# A helical minibinder on the surface of a bacterial HIRAN domain

The binder covered a helical stretch of a bacterial HIRAN domain-containing protein, together with a neighboring strand and loop. This surface mixed small and hydrophobic side chains with polar and charged ones.

Target sequence: MGGQRLRGRGSVVTLASPFEVPVVGVTFRGSSYPQNIFKVASHIATALRPVKANLVREPDNPADSKAIKVSVAEDHIGYLPKEIASQLSDEIDAGATWFAVVDRVIVSPENPEQPGMRLRVFRRDFE

Starting sequence of the 64-residue binder: MKSFEEYVETDAGVKEFLRKHFPFMVKSGALEYLLKLLKEFSREEQKIILRRLYRIILGKDPPQ

All structures and all effects on binding described here were computed, not measured. Each design was compared with the parent sequence, meaning the best one found up to that point. Mutations always refer to the binder.

## The binder's third, fourth and fifth helices

S28Q/L37F was predicted to bind far worse. In helix 3, Gln28 kept serine's contacts with the target's Pro34 and Phe38, but left Gln35 and hydrogen-bonded to the Glu113 backbone. In helix 4, Phe37 added the target's His43 to leucine's contacts with Ser42 and Thr46, while the binder's Tyr33 stopped packing against that histidine. The new ring may have crowded the tyrosine.

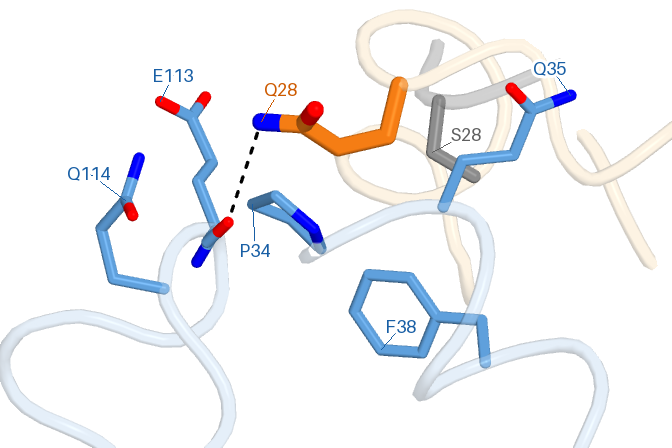
S28Q near the target's Pro34, Gln35, Phe38 and Glu113, with the old side chain in gray, the new one in orange and target residues in blue. Dashes in these pictures mark polar contacts in a single prediction; the text follows the consensus of the predictions, so the two can differ.

F41L/R52F was much less likely to bind, by the model, and could not be placed reliably on the target. The binder's Phe41, in a loop, had rested on the target's Thr46, and Arg52 in helix 5 had hydrogen-bonded to the backbone of the target's Ala45. A phenylalanine side chain cannot donate that bond, although the smaller loop residue may also have contributed.

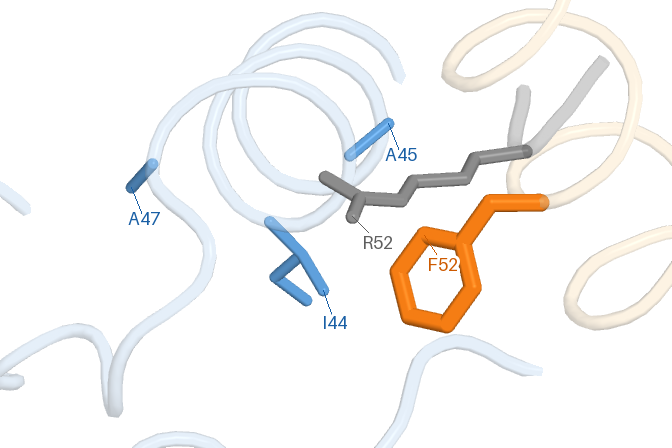
R52F beside the target's Ile44, Ala45 and Ala47.

S28N/L34F was predicted to be tolerated, without a gain, and was not retained. Asn28 gave up the target's Pro34 and Phe38 but formed a backbone hydrogen bond with Gln35, as the binder's Gly29 lost its own. In helix 4, Phe34 settled against the target's Ser42, which leucine had only grazed. These exchanges may have balanced out.

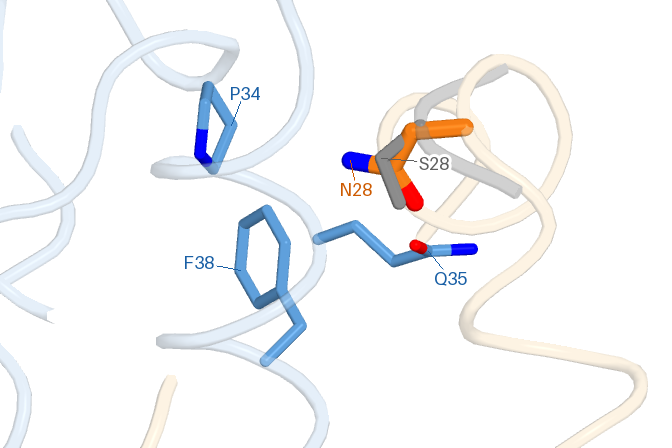
S28N with the target's Pro34, Gln35 and Phe38.

F24I/A30Q left predicted binding about the same, and the parent sequence was kept. Ile24 in helix 3 preserved phenylalanine's contacts with the target's Phe38, Pro112 and Glu113, suggesting that an aliphatic side chain could serve there. Gln30 in helix 4 stayed on Phe38 and reached Lys39, while the binder's Gly29 again lost its bond to Gln35.

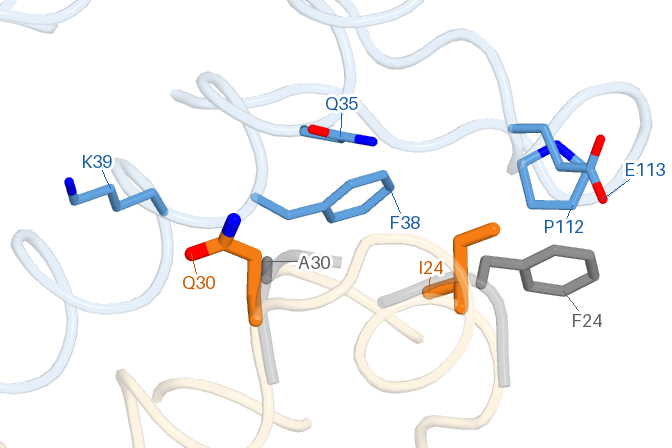
F24I/A30Q among the target's Gln35, Phe38, Lys39, Pro112 and Glu113.

## Around the target's Phe38 and Val107

L37F/I57K was computed to be strongly unfavorable, and its position on the target was uncertain. The binder's Leu37 had lain against the target's Ser42 and Thr46, and Ile57 in helix 5 against Phe38 and Val107. A charge on that nonpolar patch was probably costly, but L37F had already appeared in a much poorer design, so either mutation could have been responsible.

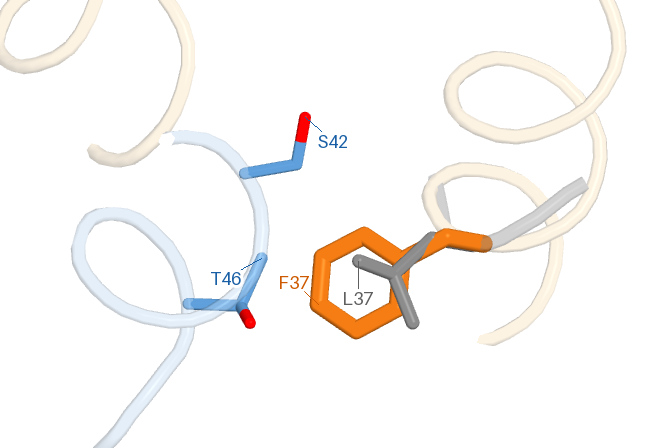
L37F, laid onto the earlier design's pose, beside the target's Ser42 and Thr46.

A30E/Y33S was a much poorer predicted binder, with no dependable binding orientation. The binder's Tyr33 had spanned the target's Lys39 and His43 and hydrogen-bonded to the histidine, a reach that serine probably could not match. Glu30 also introduced a charge where alanine had met the target's Phe38.

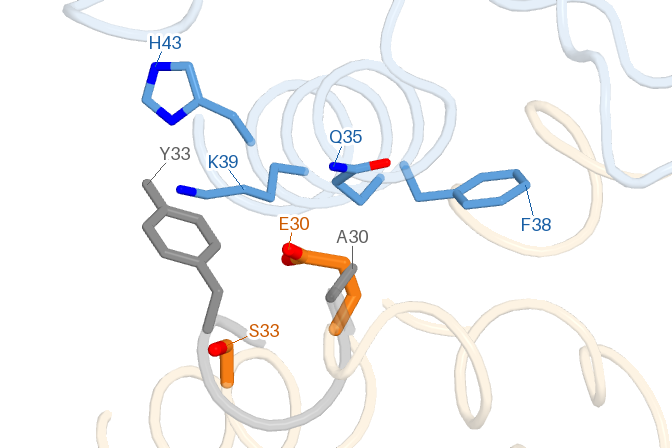
A30E/Y33S near the target's Gln35, Phe38, Lys39 and His43.

A30W/I57M was predicted to bind worse. Trp30 added the target's Lys39 to alanine's contact with Phe38, and Met57 kept isoleucine's partners, Phe38 and Val107. However, the binder lost the salt bridge from Lys27 to Glu113, the contact of Ser28 with Pro34 and the bond from Gly29 to Gln35. The bulky indole may have displaced this neighboring segment.

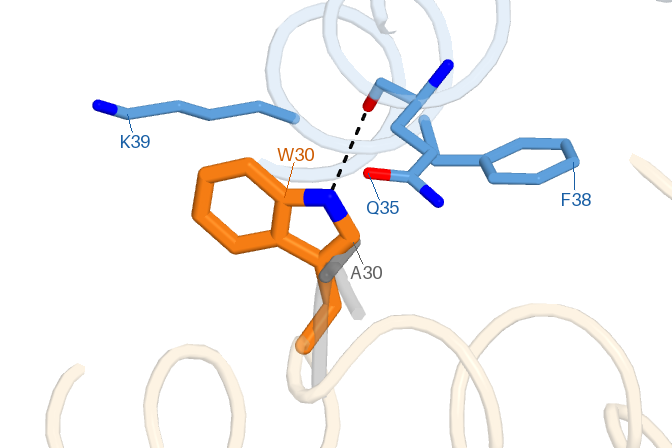
A30W with the target's Gln35, Phe38 and Lys39.

F24S/R52F was predicted to be severely damaging and yielded no trustworthy complex. Ser24 removed the binder ring that had covered the target's Phe38, Pro112 and Glu113, while Phe52 again removed the hydrogen-bond donor facing the Ala45 backbone. Both were plausible losses, and their effects could not be separated.

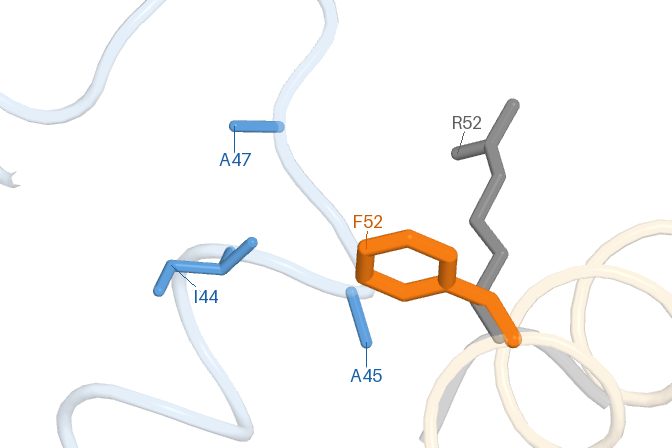
R52F, superimposed on the earlier design's pose, near the target's Ile44, Ala45 and Ala47.

With K27Y/I57S, predicted binding was far worse and the binder's placement unresolved. Tyrosine could not reproduce the salt bridge between the binder's Lys27 and the target's Glu113. Serine, being small and polar, was probably a poor replacement for Ile57 against the target's Phe38 and Val107.

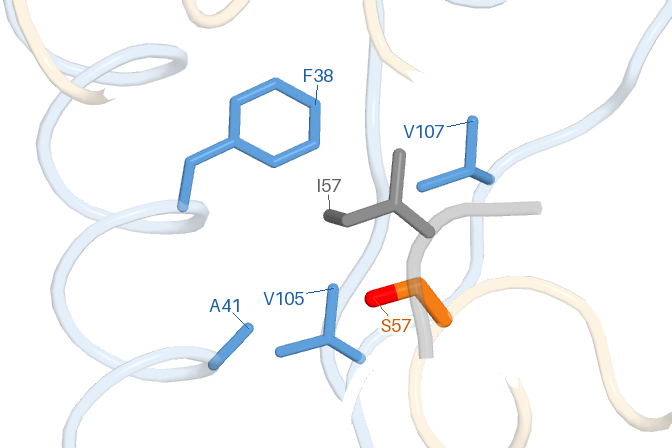
I57S facing the target's Phe38, Ala41, Val105 and Val107.

## Along the target helix from Gln35 to Thr46

G29K/I49M was less likely to bind, by the model. Met49 in helix 5 kept isoleucine's contacts with the target's Ala45 and Thr46. Lys29, in the loop after helix 3, only brushed the target's Gln35, where glycine had made a backbone hydrogen bond. The binder's Lys27 also lost its salt bridge, and Ser28 left Pro34 and Phe38. The turn may have needed glycine's conformational freedom.

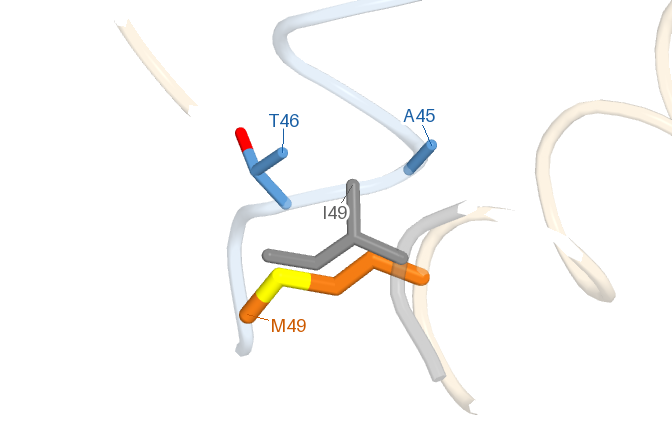
I49M against the target's Ala45 and Thr46.

L37S/L53V was computed to be unfavorable. Ser37 no longer held the target's Ser42 and Thr46, and Val53 in helix 5 kept Ala45 but lost Ala41. Both shorter side chains probably left space unfilled, which new contacts from the binder's Tyr33 and Ile56 apparently did not offset.

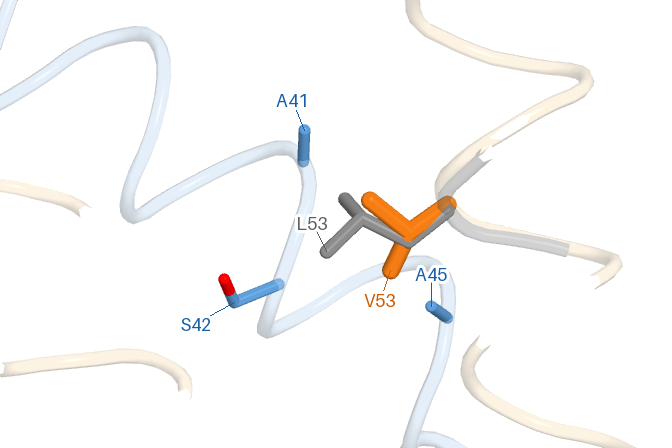
L53V near the target's Ala41, Ser42 and Ala45.

S28A/I56V was predicted to be advantageous and became the parent sequence. Ala28 kept the target's Pro34 and Phe38 but released Gln35. In helix 5, Val56 stayed on the target's Ile44 and exchanged Ala45 and Val105 for Ala41. The binder's Ile57 shifted from Phe38 to Ala41, and Phe24 reached Val107. The smaller valine may have let the helix seat differently, although neither mutation was tested alone.

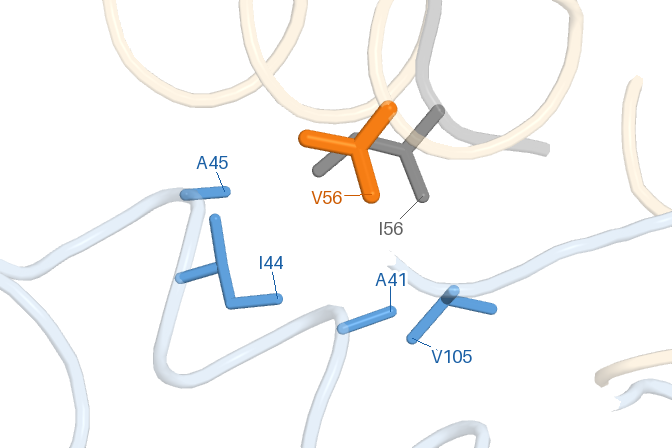
I56V among the target's Ala41, Ile44, Ala45 and Val105.

Y33R/R52S was predicted to bind far worse than this new parent sequence, and no reliable arrangement emerged. The binder's Tyr33 had engaged the target's Lys39 and His43, and Arg52 had by now bonded to the backbones of both Ala45 and Ala47. Serine was probably too short to reach them, and arginine at position 33 risked repulsion from Lys39.

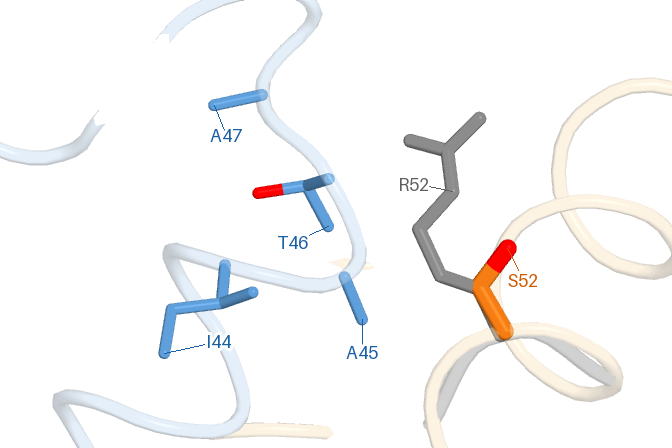
R52S, overlaid on the earlier design's pose, with the target's Ile44, Ala45, Thr46 and Ala47.

L53M/I57K was a far poorer predicted binder whose placement also remained uncertain. The binder's Leu53 had covered the target's Ala41 and Ala45, and Ile57 had covered Ala41 and Val107. Because methionine preserved hydrophobic character, the charged lysine was the likelier cause.

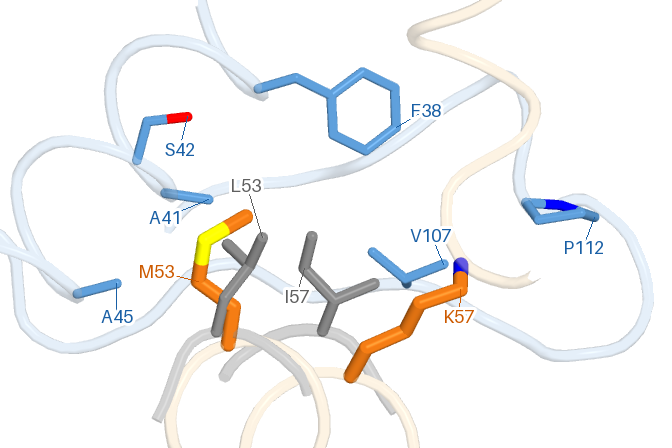
L53M/I57K, laid onto the earlier design's pose, near the target's Phe38, Ala41, Ala45 and Val107.

## The faces of helices 4 and 5

A30G/L34Q was predicted to be damaging. Gly30 lost alanine's light contact with the target's Gln35 and Phe38. Gln34 formed a hydrogen bond to the target's Ser42, which leucine had scarcely reached, but the binder's Tyr33 no longer packed against His43. Glycine may have loosened helix 4, and the added bond did not rescue the design.

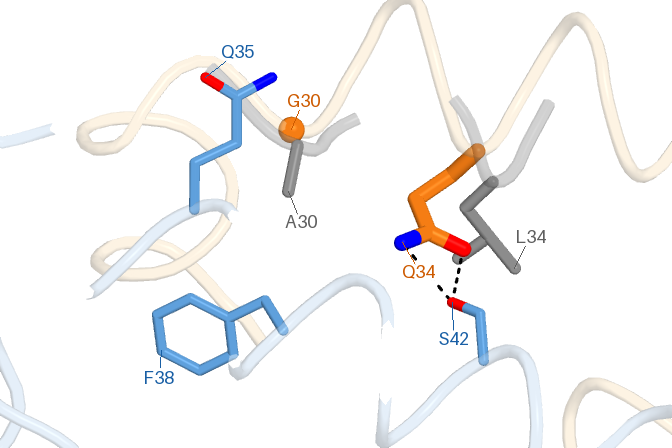
A30G/L34Q with the target's Gln35, Phe38 and Ser42.

A28S/L53Y was a better predicted binder and was carried forward as the parent sequence. The restored Ser28 traded the target's Pro34 and Phe38 for packing and a backbone hydrogen bond with Gln35. Tyr53 kept leucine's contacts with the target's Ala41 and Ala45 and extended to Ser42, which the binder's Tyr33 also reached. A broad ring plausibly suited these small residues. The gain came despite the loss of the bond from Gly29 to Gln35 and the salt bridge from Lys27 to Glu113.

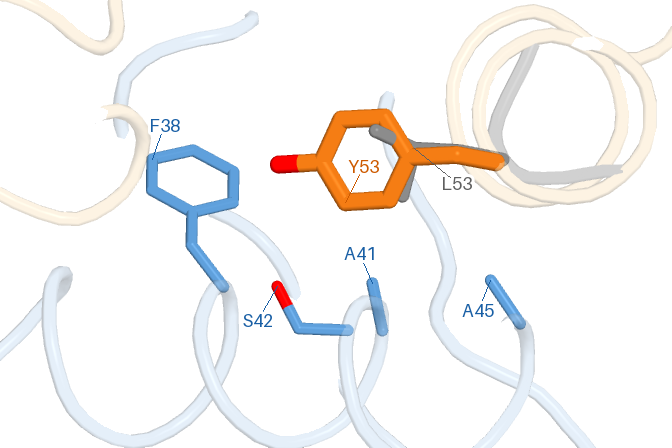
L53Y beside the target's Phe38, Ala41, Ser42 and Ala45.

Y33R/F41Q was predicted to bind worse. Arg33 abandoned tyrosine's contacts with the target's Ser42 and His43 and hydrogen-bonded to Gln35 instead, leaving its positive charge close to Lys39. Gln41 did not maintain phenylalanine's hold on the target's Thr46. Charge repulsion and reduced packing probably outweighed the small contacts gained elsewhere.

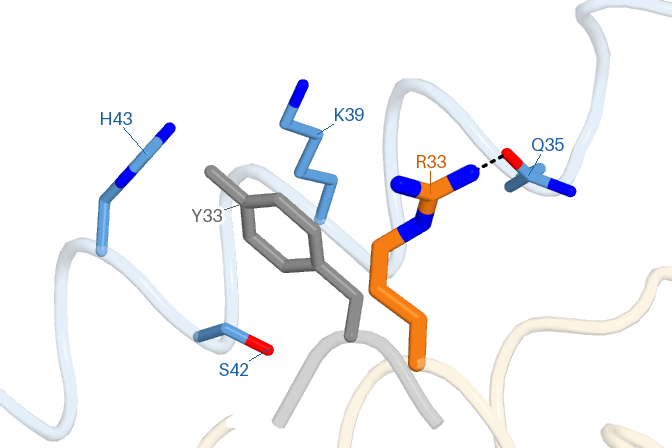
Y33R near the target's Gln35, Lys39, Ser42 and His43.

A30L/Y53L was computed to be unfavorable. Leu30 added the target's Gln35 and Lys39 to alanine's contact with Phe38, while Leu53 kept Ala41 and Ala45 but lost Ser42. The binder's Tyr33 also lost Ser42 and its hydrogen bond to His43, and Phe24 left Val107. This was consistent with a benefit from Tyr53, though the larger residue at position 30 may have shared responsibility.

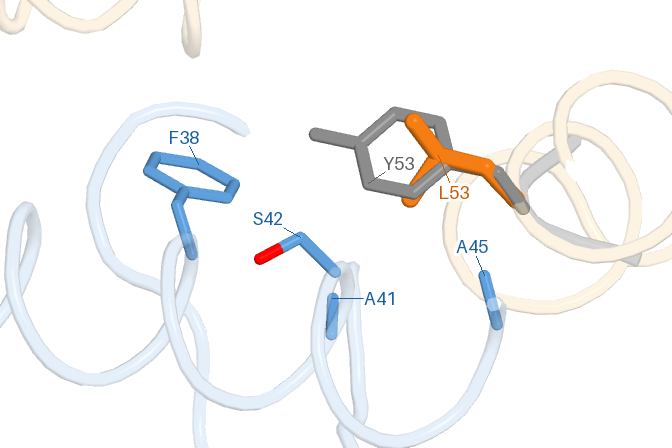
Y53L with the target's Phe38, Ala41, Ser42 and Ala45.

## The resulting interface

The best design carried L53Y/I56V, with position 28 back at its original serine. It was predicted to bind far better than the starting design, and its interface was modelled with confidence.

Final sequence: MKSFEEYVETDAGVKEFLRKHFPFMVKSGALEYLLKLLKEFSREEQKIILRRYYRVILGKDPPQ

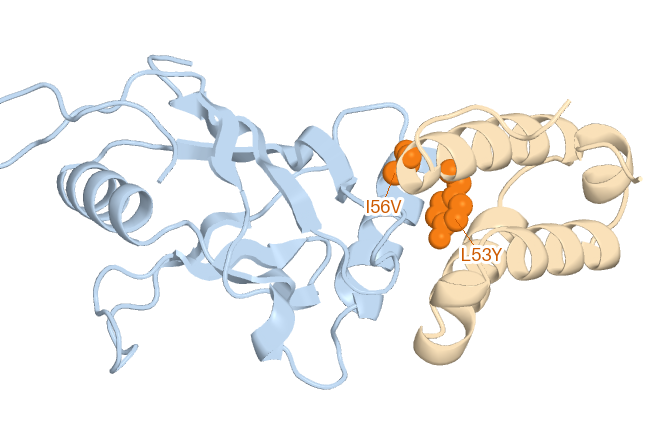
The final complex, with the target in pale blue, the binder in pale orange and the side chains that differ from the start as orange spheres.

Because mutations came in pairs, preferences at single positions remained inferences. The predictions favored close, largely hydrophobic coverage of the target's Ala41, Ile44, Ala45 and Val107 by helix 5, with a broad tyrosine at binder position 53, a compact valine at 56 and isoleucine at 57. Binder Leu37, Phe41 and Ile49 covered the target's Thr46, and a sizable hydrophobic residue at 24, phenylalanine or isoleucine, covered Phe38 and Pro112.

The favored polar anchors were the binder's Tyr33, bonded to the target's His43, and Arg52, whose long side chain reached the backbone of Ile44, Ala45 and Ala47. Near the target's Gln35 and Phe38, the best designs kept small residues at binder positions 28 to 30, whereas the salt bridge to Glu113 appeared dispensable. The predictions argued against charged or polar residues at 57, phenylalanine or serine at 37, bulky hydrophobic residues at 30, a positive charge at 33 beside the target's Lys39, and the removal of either polar anchor.